Biochemist: What is the target, and what is its site like?

Structural biologist: It is phosphoribosyl-ATP pyrophosphatase from Methanomicrobiales. The site is mostly helical and mixes hydrophobic, acidic and basic side chains. Every structure and binding outcome here comes from computational prediction rather than measurement.

Biochemist: The target sequence is: MTDAKVFDELWQVICERAASESLEKSYVRHLLFHEKGIDKSLEKVGEEAVEFILAAKNGVSEKTVGEAADLIFHMMVALKAADVDFDLVEEELAVRRAGMHLHD

The starting binder, a nanobody numbered sequentially along its chain, is: QVQLQESGGGLVQPGGSLRLSCAASGRTFSHYLMSWFRQAPGKEREFVAVATKGGRDTFYADSVQGRFTVSRDDAKNTVYLQMNSLKPEDTAVYYCAINWFYLGDDDFDYWGQGTQVTVSS

The two are predicted to dock like this:
């Protein structure tokens, strides 16, 4: 069963790794402090988006789930690279959800 | 059940080469990070190398950068470690490890049994 808490927990781990001094133990830091700067994280988002599209089009559920998870993770790292808190994305969706009830 | 089996270890002289393999079974790991760790006698287990999905990104410990190459064959559910220019300080038990994302030393989901590499003249 999926729990919204898992995304908050993942975001917290990304933030903790971003603050860590040890690059050898953190893929998050490799992405964030890459010589390309934010372009590295943005490049990965594009790559994973294409992989997700291909997996979904080919109809392989396990692969599609995996690519979706990869895409979500890299989007969160890109948000961190852009200095945008994931909570703001959640707040935006909550605003839209409240609007859905008004149009019922 | 998931099983990881390392192979390819052995005794080699300094300057020599070895290729380690780790075959995974029980499920596919194409979307996971596949990593190598090592533990020398009396020392803590240390990171060696990691290959992300499809081997598209690789990451190495400073001590092995330029000498070791990690790769993977997802059709065979297998990760490899090519070790060149081996030194006595590379002597250790080498373990493969698999997790969804490399988020820390103790976040690995699966570990192999290890294979011994000994570098001595």

Each candidate is compared with the best design so far, the reference. What do the binder changes H31E, F59K and Y102E do?

Structural biologist: They are predicted to weaken binding. Each CDR loop trades a ring for a flexible, charged side chain. Neither this candidate nor the starting design has a reliable placement on the target, so contacts cannot explain the result.

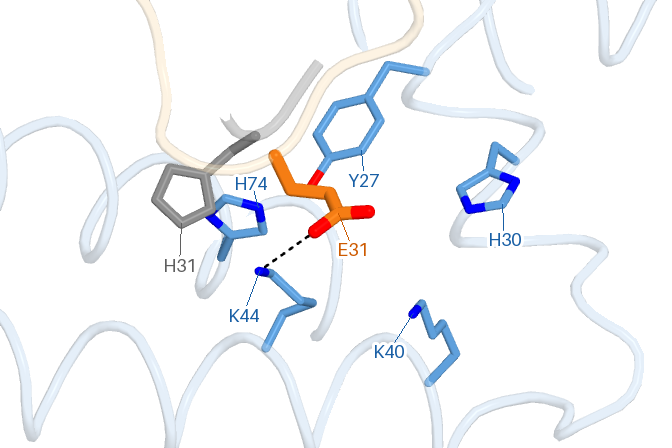
H31E near target Y27, H30, K40 and K44, with the old binder overlaid on the new pose, the old side chain gray, the new one orange and target residues blue. In every panel, a dashed line is a polar contact in that particular model; the description keeps to bonds found in a majority of the models.

Biochemist: What about G104L alone?

Structural biologist: Predicted binding is about the same, so the reference stays. Leucine adds hydrophobic bulk to CDR3 and restricts its backbone, but the binder's position remains uncertain.

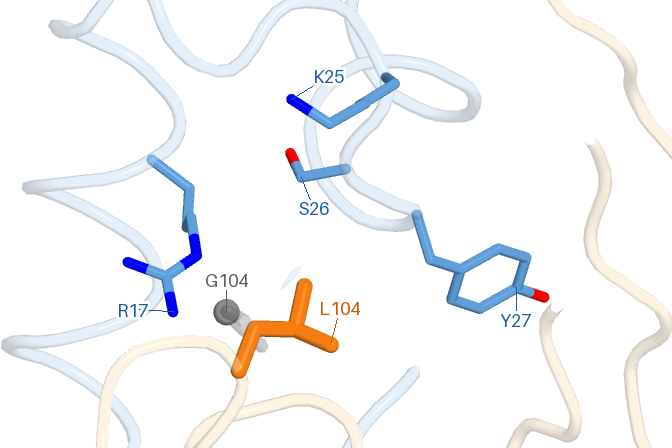
G104L with target R17, K25, S26 and Y27.

Biochemist: And R56M, D57I and Y102F?

Structural biologist: That candidate is inferior by the score. Removing two CDR2 charges and a CDR3 hydroxyl makes the loops greasier without producing a credible docking arrangement.

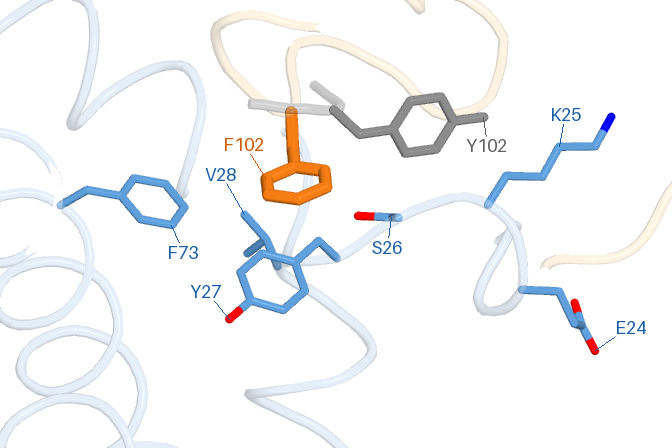
Y102F with target E24, K25, Y27 and F73.

Biochemist: How does Y102Q fare?

Structural biologist: It is roughly level with the reference and is not kept. A polar amide replaces the aromatic ring, and the pose is still unresolved.

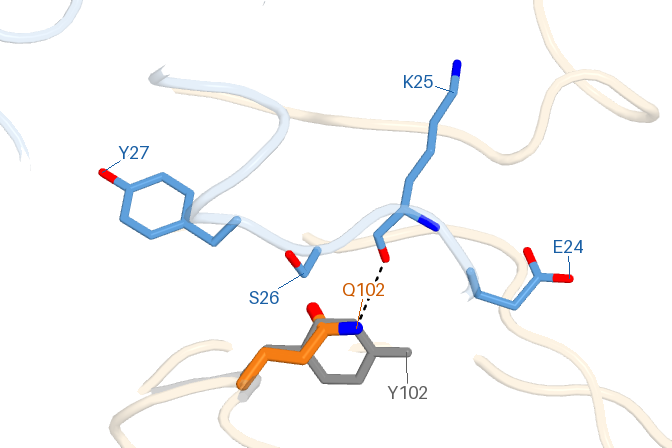
Y102Q with target E24, K25, S26 and Y27.

Biochemist: What happens with T28S, D57S and F59H?

Structural biologist: The candidate is predicted to bind more weakly. CDR1 loses a methyl group, while CDR2 loses a charge and some hydrophobic character. There are no trustworthy contacts to say which matters.

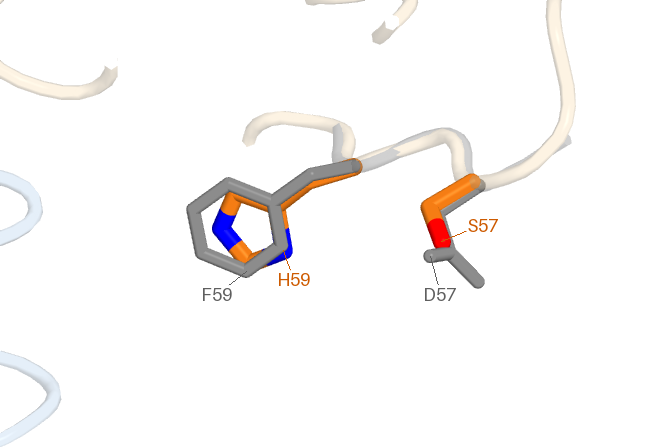
F59H and D57S, with no target residue close enough to draw.

Biochemist: What about F101P, Y102W and G104L?

Structural biologist: Together they leave predicted binding essentially unchanged and are set aside. Proline constrains CDR3, and tryptophan and leucine add bulk, yet no clear binding mode emerges.

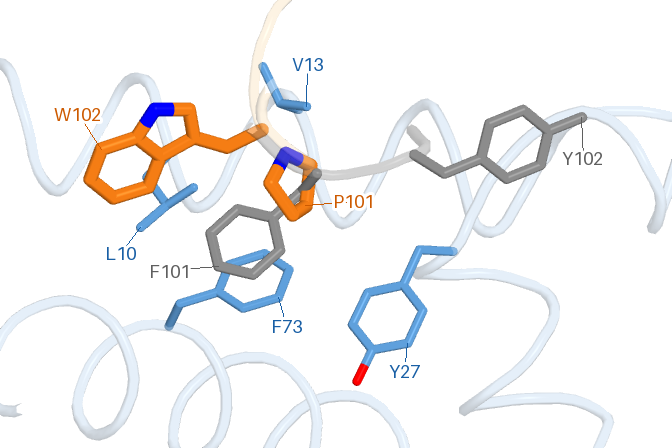
Y102W and F101P with target L10, V13, Y27 and F73.

Biochemist: And F59K, Y102K and D107E?

Structural biologist: These are predicted to diminish binding. Lysines replace aromatic rings in CDR2 and CDR3, and a CDR3 acid grows longer. The placement is too uncertain to reveal a cause.

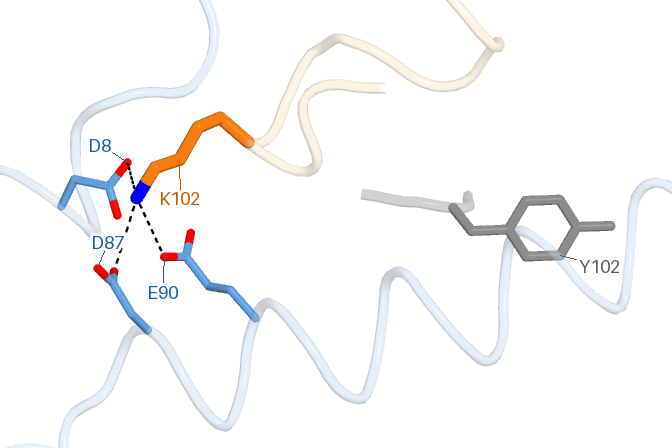
Y102K with target D8, D87 and E90.

Biochemist: What does H31D do by itself?

Structural biologist: It is predicted to weaken binding. H31E also belongs to an inferior candidate, so an acid may be unwelcome at this CDR1 position, though no dependable pose shows why.

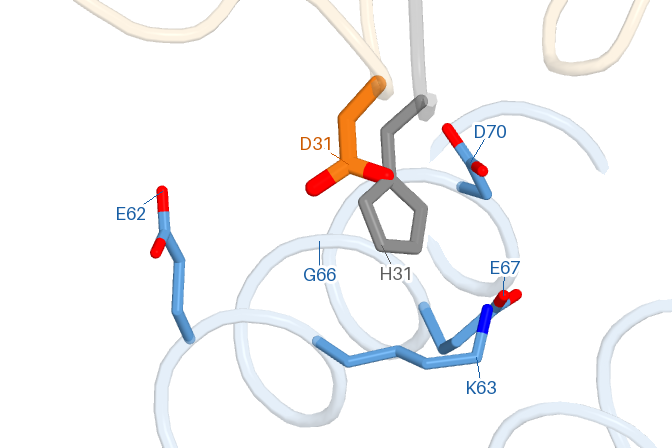
H31D with target E62, K63, G66, E67 and D70.

Biochemist: How about D57N, W100Y and L103P?

Structural biologist: By the score, they are inferior, and the starting design remains the reference. CDR2 loses a negative charge, while CDR3 gets a smaller ring and a backbone constraint. The contacts remain unknown.

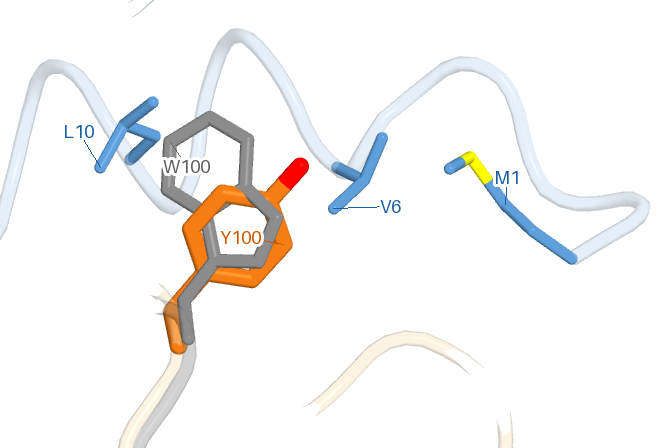
W100Y with target M1, V6 and L10.

Biochemist: What about F101P, Y102W and D105L?

Structural biologist: These are predicted to strengthen binding, and all three enter the new reference. The binder now has a defined pose. Its W102 rests against target L10 and F73, a hydrophobic patch suited to a broad indole ring, while its P101 grazes target Y27 and F73. Binder L105 makes no lasting contact.

F101P and Y102W give no gain in the earlier combination with G104L, which suggests that replacing D105 contributes, perhaps by removing a charge or reshaping CDR3. No candidate isolates that change, however.

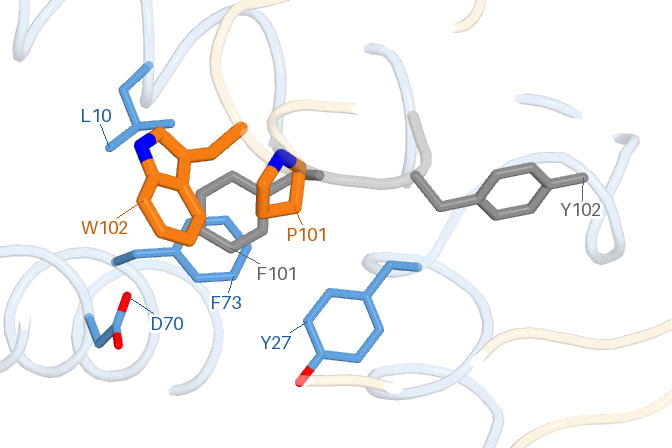
Y102W and F101P with target L10, Y27, D70 and F73.

Biochemist: From there, what do K53R, W100Y and W102Y do?

Structural biologist: They are predicted to diminish binding, and the pose becomes uncertain. In the reference, binder K53 in CDR2 forms salt bridges with target E48, E67 and D70. Arginine keeps the charge, but its wider tip may fit that acidic cluster poorly. Tyrosine at 102 offers less surface to target L10 and F73, while binder W100 has no persistent contact to lose. Their effects cannot be separated.

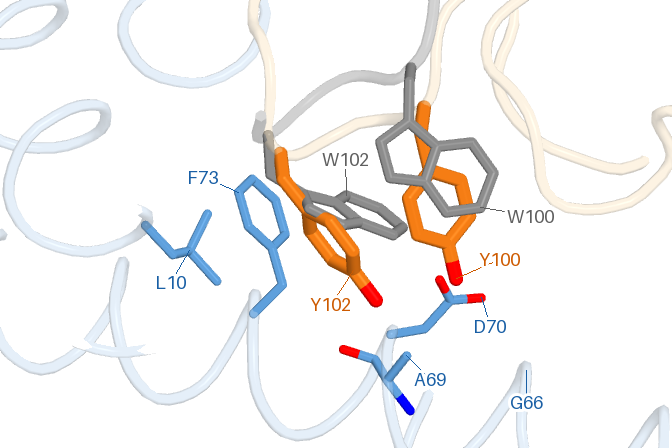
W102Y and W100Y with target L10, G66, D70 and F73.

Biochemist: And L33A, G55N and N99T?

Structural biologist: This candidate is predicted to bind more weakly and cannot be placed reliably. Binder L33 in CDR1 lies against target Y27, and alanine may be too short to reach that ring. Binder G55 and N99 do not consistently touch the target, though changing them could alter loop shape.

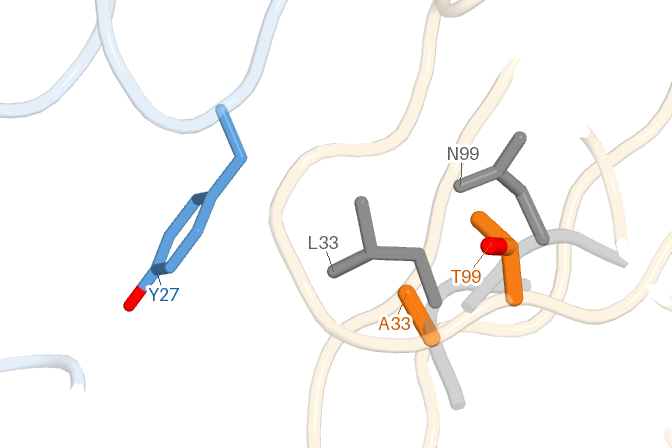
L33A and N99T with target Y27.

Biochemist: How do D57E, F59R and L105F fare?

Structural biologist: They are far inferior by the score, with no convincing pose. In the reference, binder D57 makes salt bridges with target K40 and K44 while sitting near target E47, so a longer acid might upset the balance of attraction and repulsion. Binder F59 nestles against target Y27, H30 and H34, rings that probably suit phenylalanine better than a flexible cation. Binder L105 has no steady partner. Damage in CDR2 is plausible, but unproven.

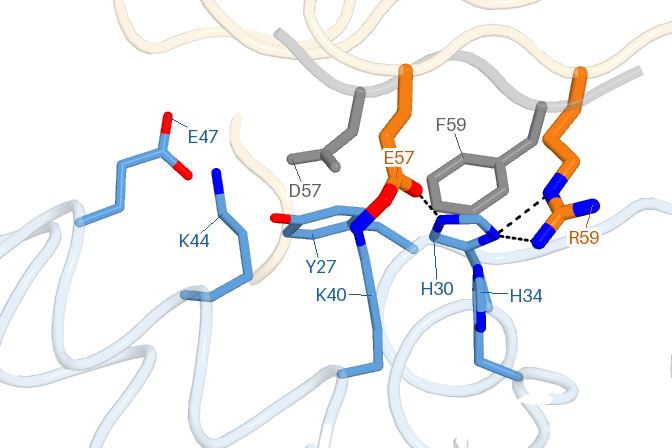
D57E and F59R with target Y27, H30, H34, K40, K44 and E47.

Biochemist: What about L103G, G104L and F108A?

Structural biologist: They are predicted to boost binding greatly, making this the reference. Beforehand, binder L103 only brushes target V13, and binder G104 skims target V13 and R17. Afterwards, G103 lightly touches target R17 and K25, and L104 packs against both, plausibly using their hydrocarbon stems. Binder position 108 has no regular contact in either design.

Elsewhere, binder H31 now meets target D70, binder W102 gains a backbone hydrogen bond to target R17, and the backbones of binder L105 and target K25 hydrogen-bond to each other. Since G104L alone is neutral in the starting design, any benefit from it seems to depend on the surrounding loop, perhaps on the flexibility of G103.

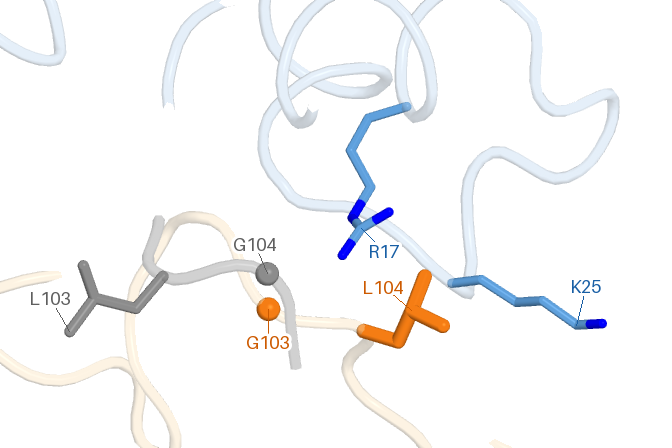
G104L and L103G with target R17 and K25.

Biochemist: What follows from F59S, L104N and D106Q?

Structural biologist: The candidate is predicted to bind far more weakly and loses its defined placement. Serine cannot reproduce the ring packing of binder F59 against target Y27 and H30. Asparagine puts a polar group where binder L104 meets target R17 and K25, and glutamine removes the charge of binder D106 beside that lysine. Any of these could contribute.

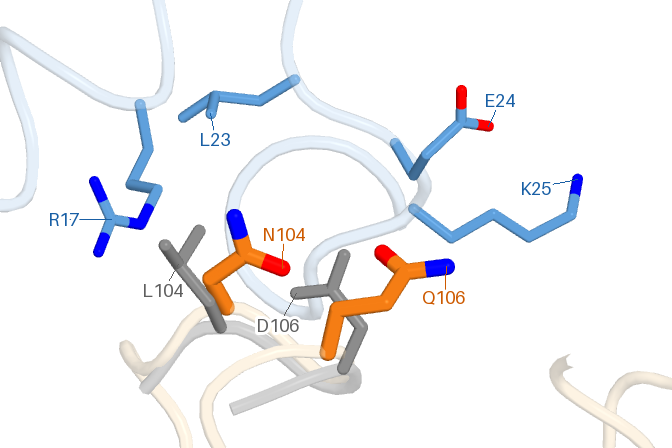
L104N and D106Q with target R17, L23, E24 and K25.

Biochemist: And S30I?

Structural biologist: It is predicted to strengthen binding and is carried forward. Neither serine nor isoleucine at this CDR1 position holds a contact with the target, but binder D106 gains a salt bridge with target K25. The effect may be indirect, as local contacts do not explain it.

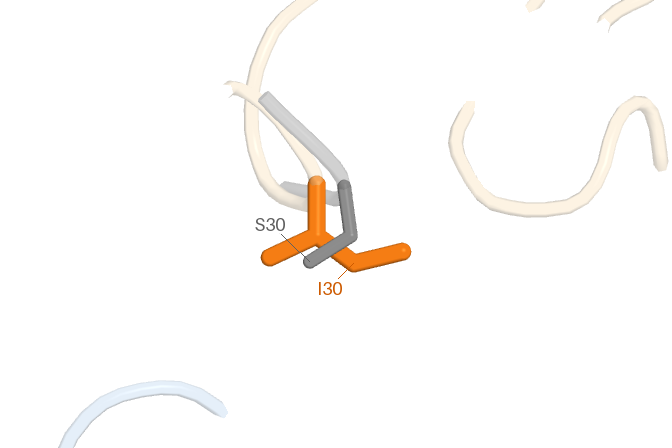
S30I, with no target residue close enough to draw.

Biochemist: What does T28N do?

Structural biologist: Predicted binding is about unchanged, so the reference keeps T28. Neither polar side chain steadily engages the target from this spot in CDR1. Binder F59 picks up packing against target H34, without evident benefit.

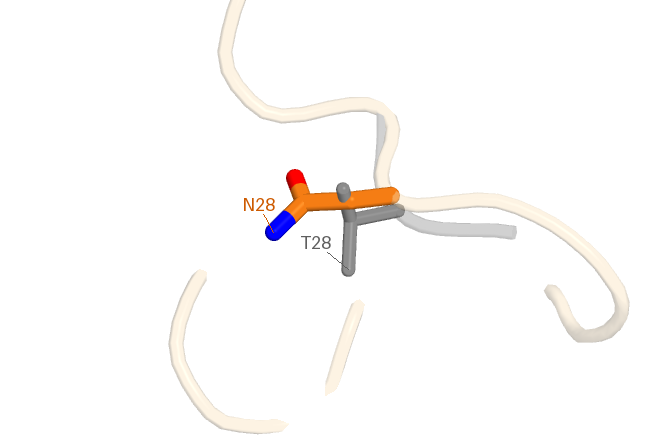
T28N, with no target residue close enough to draw.

Biochemist: Which design is best overall?

Structural biologist: The one carrying S30I, F101P, Y102W, L103G, G104L, D105L and F108A. It is far superior to the start by the score, and its interface is predicted with moderate confidence.

Its sequence is: QVQLQESGGGLVQPGGSLRLSCAASGRTFIHYLMSWFRQAPGKEREFVAVATKGGRDTFYADSVQGRFTVSRDDAKNTVYLQMNSLKPEDTAVYYCAINWPWGLLDDADYWGQGTQVTVSS

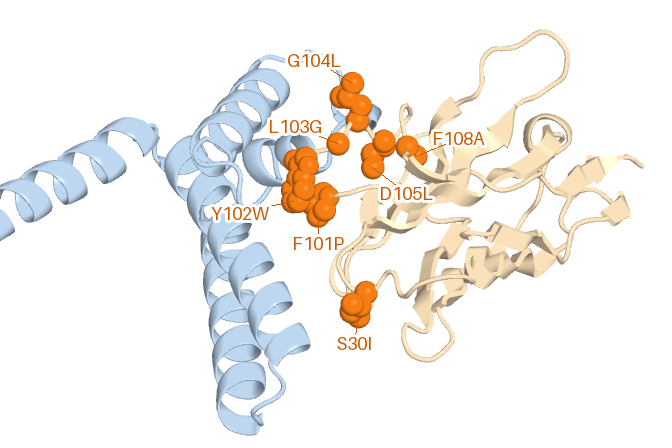
The whole final complex, with the target pale blue, the binder pale orange and side chains that differ from the start as orange spheres.

Biochemist: So what does this target want from a binder?

Structural biologist: In CDR3, the predictions favor compact P101 against target Y27 and F73, a large aromatic W102 over target L10 and F73, and hydrophobic L104 along target R17 and K25. That lysine also takes a backbone hydrogen bond from binder L105 and a salt bridge from acidic binder D106.

In CDR2, they favor complementary charges: binder K53 among target E48, E67 and D70, binder R56 at target E51, and binder D57 by target K40 and K44. Binder L33, T52 and F59 pack around target Y27, binder H31 hydrogen-bonds to target D70, and the binder's framework F47 meets target E24. Isoleucine is preferred to serine at binder position 30, despite lacking a steady contact.

The predictions argue against an acid at binder position 31. They also disfavor shrinking L33 or W102, replacing K53 or D57 even with a like charge, and putting polar residues at 59 or 104, although those warnings rest on changes made in combination.